Biochemist: The target is a tautomerase enzyme, with this sequence: MTVITVNTVQGRLSPDQRRTLAETLTDAVLVPEVGRFSPAARAGFQVHFDERASDMAAIGGRLLADGEQPADAMVIDVMVMDGDWRREVRAEVIERVLAAMAAACGLPEPSPTWWVTFRVVDEGSWGSGRGVLSVLSLLDSGVFTEEKATAIRRAVGA

The starting minibinder is: SVEDDPGFRERIAILRNLQDQLKRNGEQLLASIDPAKRAAVIKEAEKDDKEFNAVMNEVLERYLGLSSENRSRVMRLIR

Predicted structure:
């Protein structure tokens, strides 16, 4: 289970760019997480686009609205259910998220003012309409590769 | 033993091949923004995932018991 929140200035991303990012951001987290593509696992992903006026965001202590050439500032917040989120796995996801953003924007590389935050929600702290979810229960589904399943059990203390 | 059964071994080899294909599909999706290329990869992956689940269920029902322990055994064999 994952929620990806893209924080931008209003109008920074077109509707077509958002349609692309809904898929590519999902896959940028999903594929490293499970170790393969799993079509069924996409259902556990939400992508939210949070837009705000340029006078409601600042970088370097200055409103984006107060400059003639404001910085291209974006924050992508990745919130994940507990799992195998070792430093190298988080680094891969961050790189893939930034690459997906750059590709959708038609840029050769991500801007230094695009930041990704990565947050892990401890086992037992993610709820849905069907109750508290468990990554340990998902291991029996076979969605994860055996390498990932072993790493998840080790990471959450199972 | 079940591990020496040719039908079991053939199905384990099929599962390994399908898992490797799904890993490759993941890499292809990460490499492309093109909607047509992505849609083709997703369609291939949906077919491969469906076949993986069908063969997995056949192994569990026909050669092993339907238990989470036996599913974990199979997953170790196909990695």
């Amino acid at each position: 289970m994952t929620v990806i929140t893209v924080n931008t200035v209003q109008g920074r991303l077109s509707p077509d760019q958002r349609r692309t990012l809904a898929e590519t951001l999902t896959d940028a987290v999903l594929v490293p997480e499970v170790g393969r593509f799993s079509p069924a696992a996409r259902a556990g992903f939400q992508v939210h686009f949070d837009e705000r006026a340029s006078d409601m965001a600042a970088i370097g202590g200055r409103l984006l609205a107060d400059g003639e050439q404001p910085a291209d500032a974006m924050v992508i917040d990745v919130m994940v259910m507990d799992g195998d989120w070792r430093r190298e796995v988080r680094a891969e996801v961050i790189e893939r998220v930034l690459a997906a953003m750059a590709a959708a924007c038609g840029l050769p590389e991500p801007s230094p003012t695009w930041w990704v935050t990565f947050r892990v929600v401890d086992e037992g702290s993610w709820g849905s309409g069907r109750g508290v979810l468990s990554v340990l229960s998902l291991l029996d589904s076979g969605v994860f590769t055996e390498e990932k399943a072993t790493a998840i059990r080790r990471a959450v203390g199972a | 033993s079940v591990e020496d059964d040719p039908g079991f071994r053939e199905r384990i080899a099929i599962l390994r091949n399908l898992q490797d294909q799904l890993k490759r599909n993941g890499e292809q999706l990460l490499a492309s923004i093109d909607p047509a290329k992505r849609a083709a990869v997703i369609k291939e992956a949906e077919k491969d995932d469906k076949e993986f689940n069908a063969v997995m269920n056949e192994v569990l029902e026909r050669y092993l018991g339907l238990s989470s322990e036996n599913r974990s055994r199979v997953m170790r064999l196909i990695r």

Structural biologist: All structures and outcomes here come from computing and comparing predicted interfaces, not from measurement.

Biochemist: The first round changes the binder by Q19R in helix 1 and R71W in helix 3. The starting design, our parent, has no reliable placement on the target, so neither old residue has known contacts. What is the expected affinity change?

Structural biologist: A decrease. The variant cannot be placed reliably either, so contacts don't explain it.

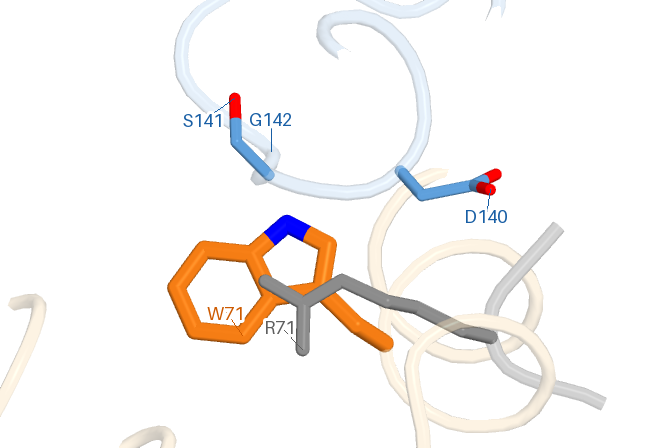
R71W with target Asp140, Ser141 and Gly142, showing the old side chain in gray, the new in orange and the target's residues in blue. Each close-up shows one of several predicted models, with close polar atoms joined by dashes; a bond that most other predictions lack is treated as absent in the text.

Biochemist: How would L22R in helix 1, with R38P in helix 2, change the interaction?

Structural biologist: They are predicted to weaken it. The placement stays uncertain, though proline may disturb the binder's helix.

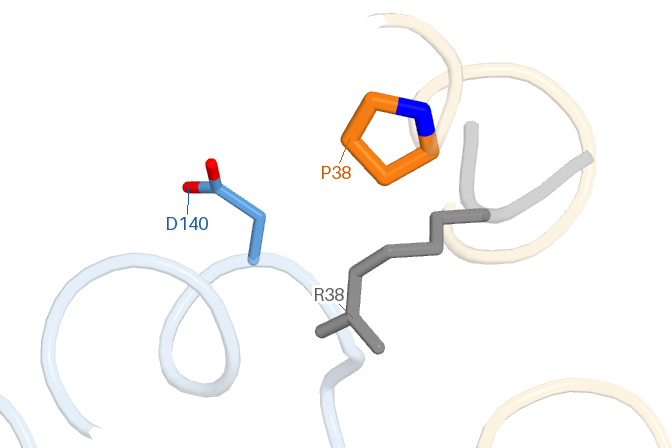
R38P with target Asp140, the parent laid onto the variant's pose.

Biochemist: Would L29M in helix 1, with R38N, make binding worse or better?

Structural biologist: Worse, by prediction. Position 29 stays hydrophobic and position 38 loses its charge, but there are no dependable contacts to interpret.

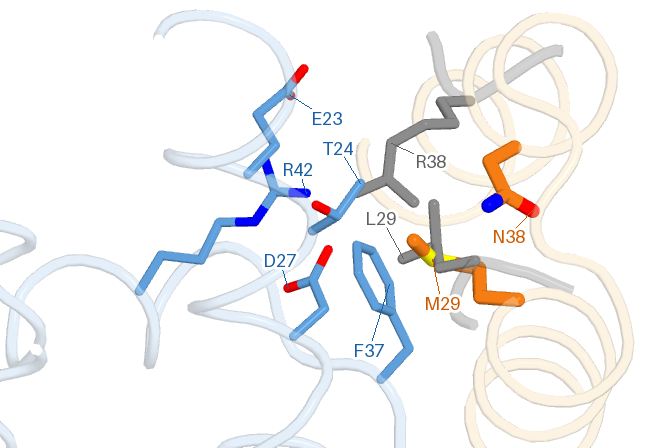
L29M and R38N with target Glu23, Thr24, Asp27, Phe37 and Arg42.

Biochemist: Is L29R with R38T a gain or a loss?

Structural biologist: Seemingly a loss in predicted binding, again without a settled pose. Every variant replacing binder Arg38 has fared worse, but each carries another change.

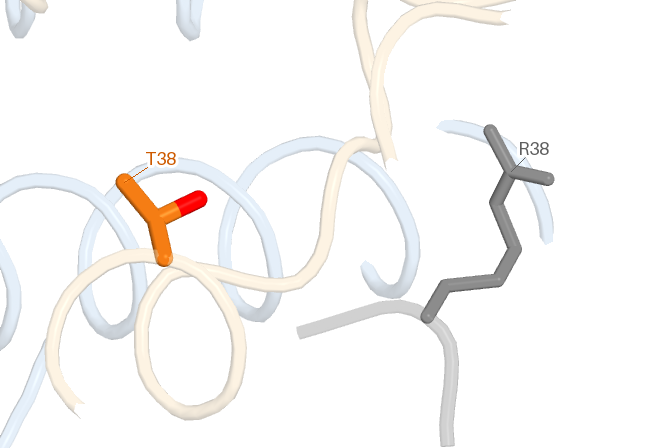
R38T, with the parent laid onto the variant's pose.

Biochemist: What should happen to affinity with I42K in helix 2 and R79K at the binder's tail?

Structural biologist: A decrease is expected. Putting a charge in place of hydrophobic Ile42 could be costly, though the complex is too uncertain to tell.

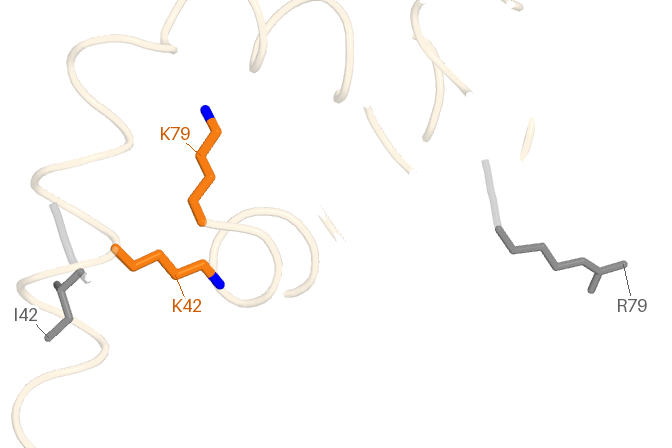
I42K and R79K, with the parent superimposed on the variant's pose.

Biochemist: What would N25L in helix 1 and R76S in helix 3 do to the interaction?

Structural biologist: Weaken it, in the model. The binder gives up an amide and a positive charge, but no trustworthy interface emerges to explain the result.

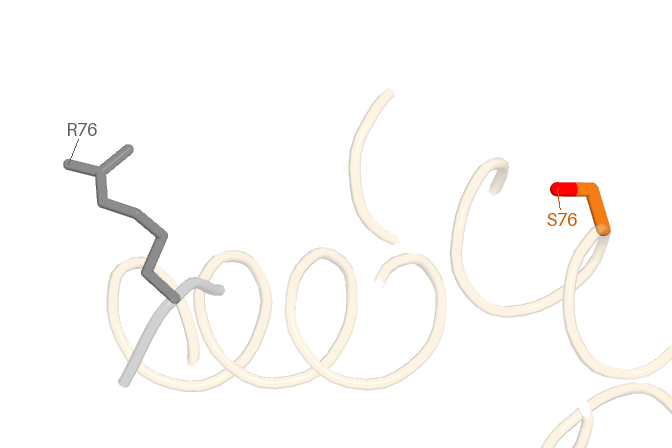
R76S, with the parent laid onto the variant's pose.

Biochemist: Hypothetically, would A45F in helix 2, with R76H, bind worse or better?

Structural biologist: Worse, as modelled. Where the bulky new ring would meet the target remains unresolved, so the starting design is still the parent.

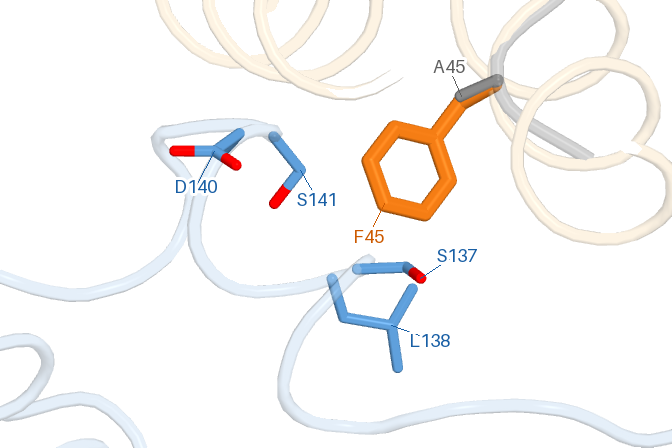
A45F with target Ser137, Leu138, Asp140 and Ser141, the parent laid onto the variant's pose.

Biochemist: Binder Asp49 in helix 2 and Met75 in helix 3 likewise have no assignable partners. Is D49E with M75L a gain or a loss?

Structural biologist: A large predicted gain, and the binder now takes a well-defined position. Glu49 forms a salt bridge with target Arg36, hydrogen bonds to Ser38 and the backbone of Ala40, and rests against Ser38 and Pro39. Binder Leu75 only grazes target Gly142, Phe144 and Glu146. Glutamate's extra methylene plausibly brings its carboxylate within reach of several partners, although the changes aren't separated. Both carry forward.

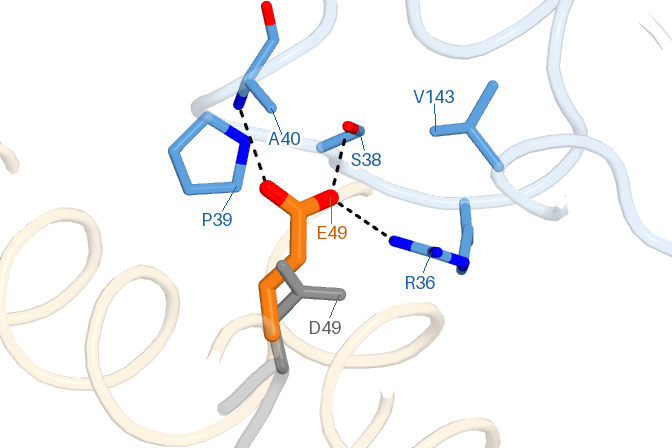
D49E with target Arg36, Ser38, Pro39 and Ala40.

Biochemist: In this parent, Leu30 of helix 1 lies against target Val31 and Arg96. In helix 2, Ile42 meets target Phe37 and Arg42, and Glu46 meets target Pro39. What affinity change is expected from L30R, I42K and E46K?

Structural biologist: A large decrease, and the defined pose is lost. Two hydrophobic side chains become cations beside target arginines, so repulsion and poorer packing are both plausible.

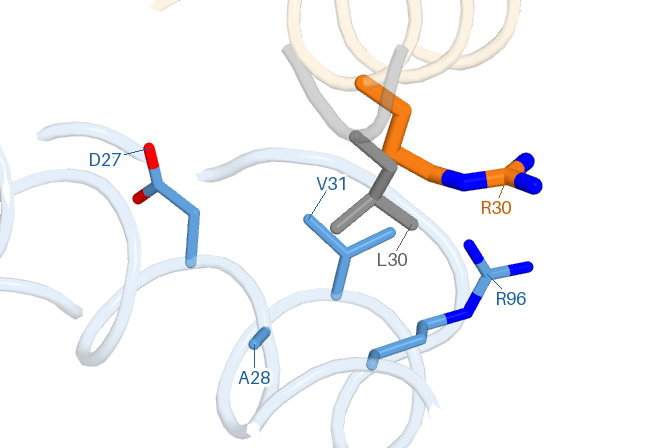
L30R laid onto the parent's pose, with target Asp27, Ala28, Val31 and Arg96.

Biochemist: Binder Ala45 shares target Phe37 with Ile42 and also touches target Pro39. How would I42W and A45Y alter the interaction?

Structural biologist: They are predicted to weaken it greatly, leaving no reliable placement. Two large aromatic rings probably crowd the spot where helix 2 approaches the target.

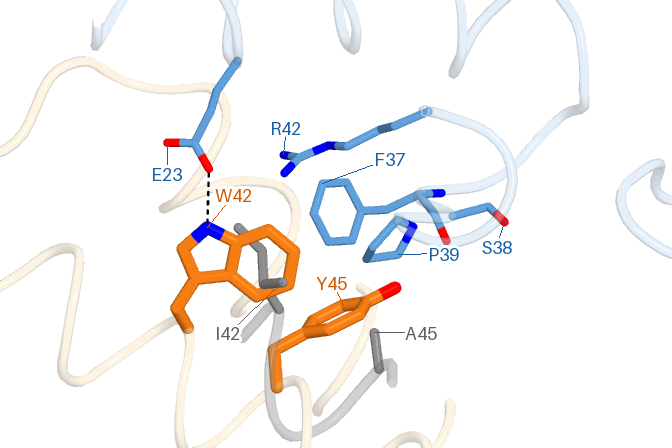
I42W and A45Y with target Glu23, Phe37, Pro39 and Arg42.

Biochemist: I42A and A45M alter those same contacts, while S32K replaces a binder loop residue with no steady partner. Worse or better together?

Structural biologist: Far worse in predicted binding, with the pose uncertain. Alanine may leave a gap over target Phe37 while methionine crowds it, but no single change can be blamed.

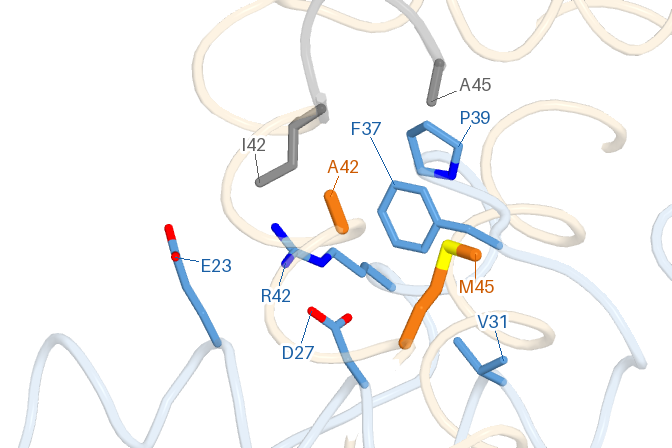
I42A and A45M laid onto the parent's pose, with target Phe37, Pro39 and Arg42.

Biochemist: Next come I33P, A45S and S68N. Binder Ile33, in the loop, has no lasting contact, Ala45 meets target Phe37 and Pro39, and Ser68 in helix 3 brushes target Asp140. A gain or a loss?

Structural biologist: A predicted gain, and all three enter the parent. Asn68 lies against target Asp140 and hydrogen bonds to it, Pro33 just reaches target Ala103, and Ser45 keeps alanine's contacts. The longer amide's new bond may be the reason, though it isn't tested alone.

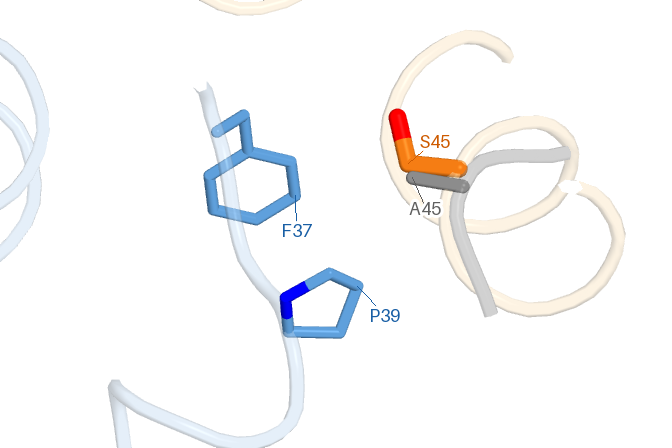
A45S with target Phe37 and Pro39.

Biochemist: Binder Pro33 skims target Ala103, and the terminal Arg79 rests on target Glu146. What is the expected affinity change for P33F with R79K?

Structural biologist: An increase, so both are kept. Phe33 settles against target Thr24, Ala99, Ala100 and Ala103, while Lys79 only grazes Glu146. Binder Leu30 also gains contact with target Pro32, and binder Ile42 with target Glu23. The ring seems the likelier contributor, since those small target side chains offer a largely nonpolar surface with room for it.

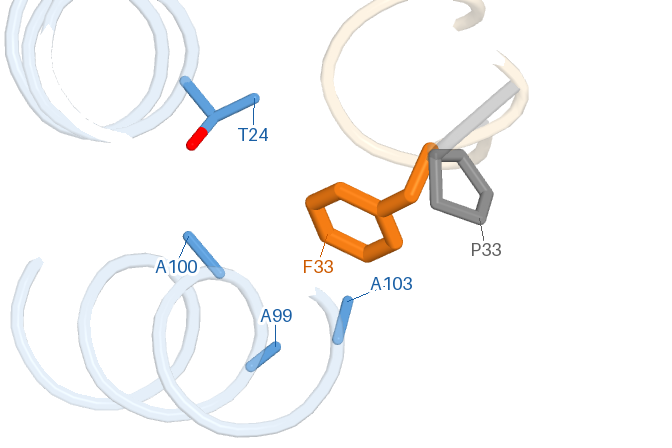
P33F with target Thr24, Ala99, Ala100 and Ala103.

Biochemist: Binder Glu49 bonds to target Arg36, Ser38 and Ala40, and binder Arg71 hydrogen bonds to the backbone of target Asp140. How would E49S with R71Y change the interaction?

Structural biologist: It would weaken sharply in the model, with no dependable pose. Serine is short and uncharged, and tyrosine lacks arginine's flexible reach, so two polar attachments probably go at once.

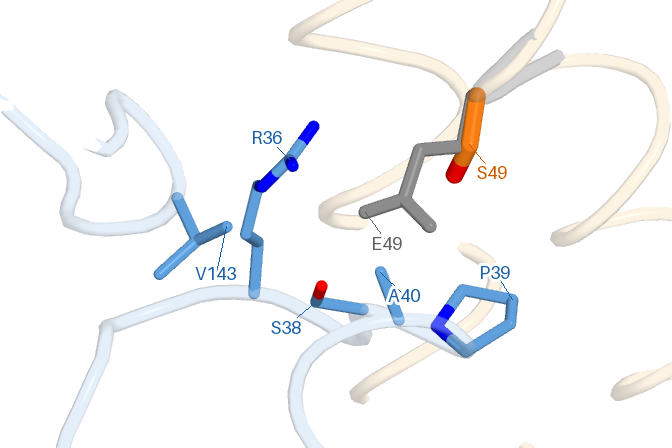
E49S laid onto the parent's pose, with target Arg36, Ser38, Pro39 and Ala40.

Biochemist: Binder Gln19 hydrogen bonds to target Arg36, and binder Arg76 leans on target Glu146. Would Q19R with R76S bind worse or better?

Structural biologist: Worse, by prediction. Arg19 finds no steady partner and Ser76 hardly reaches Glu146. Binder Ile42 also loses target Glu23, and binder Asn68 its hydrogen bond to Asp140. Glutamine can accept a hydrogen bond from Arg36, whereas another arginine would presumably repel it; shortening position 76 may add to the cost.

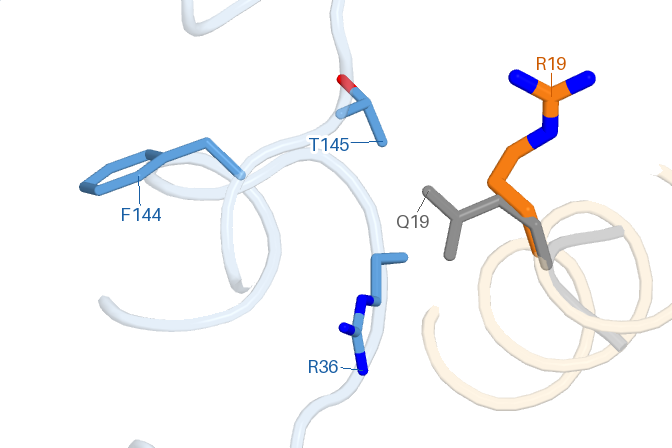
Q19R with target Arg36, Phe144 and Thr145.

Biochemist: Like Gln19, binder Leu22 touches target Arg36, and it also makes a backbone-to-backbone hydrogen bond with target Phe37. Is Q19F with L22V a gain or a loss, in your view?

Structural biologist: Seemingly a large loss in computed binding, and the placement becomes unclear. Phenylalanine cannot replace glutamine's hydrogen bond, and valine, shorter and less suited to helices than leucine, may support Arg36 poorly.

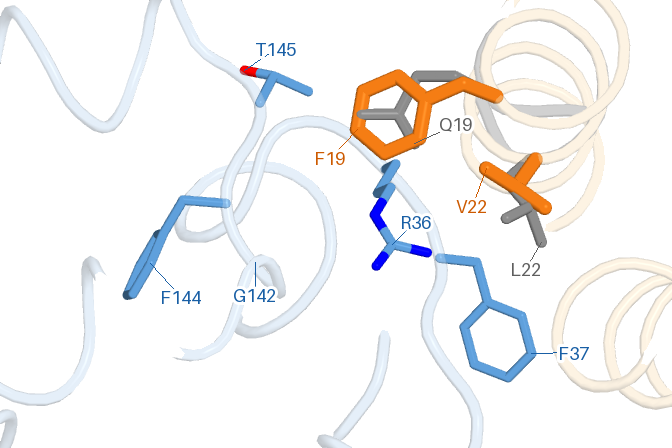
Q19F and L22V with target Arg36, Phe37, Gly142, Phe144 and Thr145.

Biochemist: Now L22D, R38L and S45R. Binder Leu22 and Ser45 both meet target Phe37. Binder Arg38 forms salt bridges with target Glu23 and Asp27 and touches Thr24, though it sits near the like charge of target Arg42. What should happen to affinity?

Structural biologist: A large decrease is predicted, with no settled pose. Each change could hurt: leucine cannot form those salt bridges, aspartate removes a hydrophobic contact, and arginine probably overfills position 45.

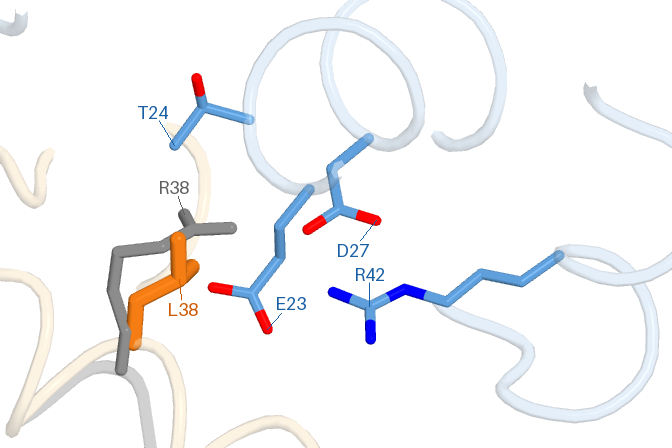
R38L laid onto the parent's pose, with target Glu23, Thr24, Asp27 and Arg42.

Biochemist: Binder Leu30 covers target Val31, Pro32 and Arg96, Glu49 holds its network around target Ser38, and Ser72 in helix 3 brushes target Glu146 and Arg153. How would L30H, E49D and S72R change the interaction?

Structural biologist: They are predicted to weaken it greatly, despite new bonds. His30 hydrogen bonds to target Glu95 and keeps Arg96, but loses Val31 and Pro32. Asp49 retains the Arg36 salt bridge and Pro39 contact, but loses Ser38 and Ala40. Arg72 forms a salt bridge with target Asp140 while pressing against positively charged Arg153.

Elsewhere, target Arg96 gains a hydrogen bond to the backbone of binder Gly26 and a salt bridge with binder Glu27, which also nears the like charge of target Glu92. Binder Ile42 loses target Glu23. The added bonds apparently don't repay the lost contacts and new repulsions. That fits a need for glutamate's length at position 49, without isolating it.

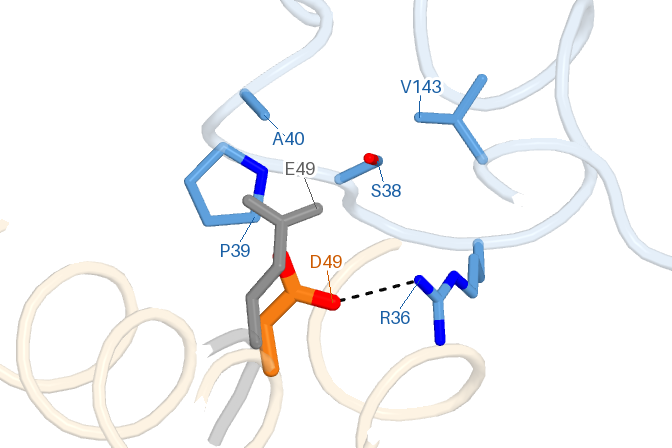
E49D with target Arg36, Ser38, Pro39 and Ala40.

Biochemist: Which design comes out best overall?

Structural biologist: The one carrying I33F, A45S, D49E, S68N, M75L and R79K relative to the start. It has a confidently modelled interface and is predicted to bind far better than the starting design.

Its sequence is: SVEDDPGFRERIAILRNLQDQLKRNGEQLLASFDPAKRAAVIKESEKDEKEFNAVMNEVLERYLGLSNENRSRVLRLIK

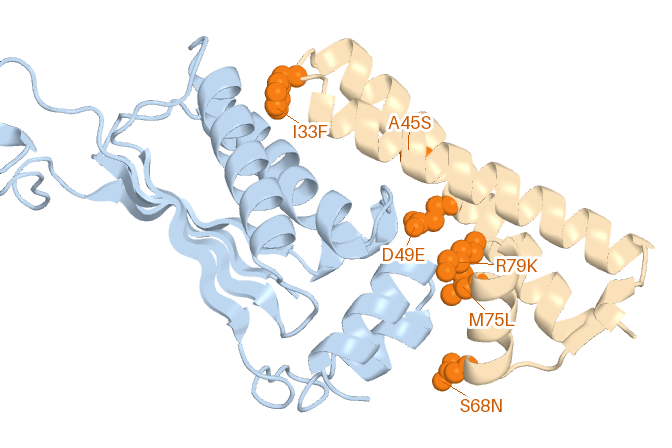
The whole final complex, with the target pale blue, the binder pale orange and side chains that differ from the start as orange spheres.

Biochemist: What does this target want from a binder?

Structural biologist: The predictions favor surrounding the target's stretch from Arg36 to Ala40. On the binder, that means glutamate at 49 for charge and reach, a hydrogen bond acceptor such as Gln19, aliphatic side chains at 22, 29 and 42, and a small residue at 45.

Around that center, they favor Leu30 against target Val31 and Pro32, an aromatic ring at 33 on the target's alanine-rich patch, and Arg38 facing target Glu23 and Asp27. Helix 3 contributes Asn68 and Arg71 as hydrogen bond donors to target Asp140, with Arg76 against target Glu146.

Because the changes come in groups, these individual preferences are inferences. On that footing, the predictions favor avoiding a shorter side chain at 49, bulk at 45, charges at the hydrophobic positions, loss of the binder's Arg38, and new positive charges beside the target's arginines.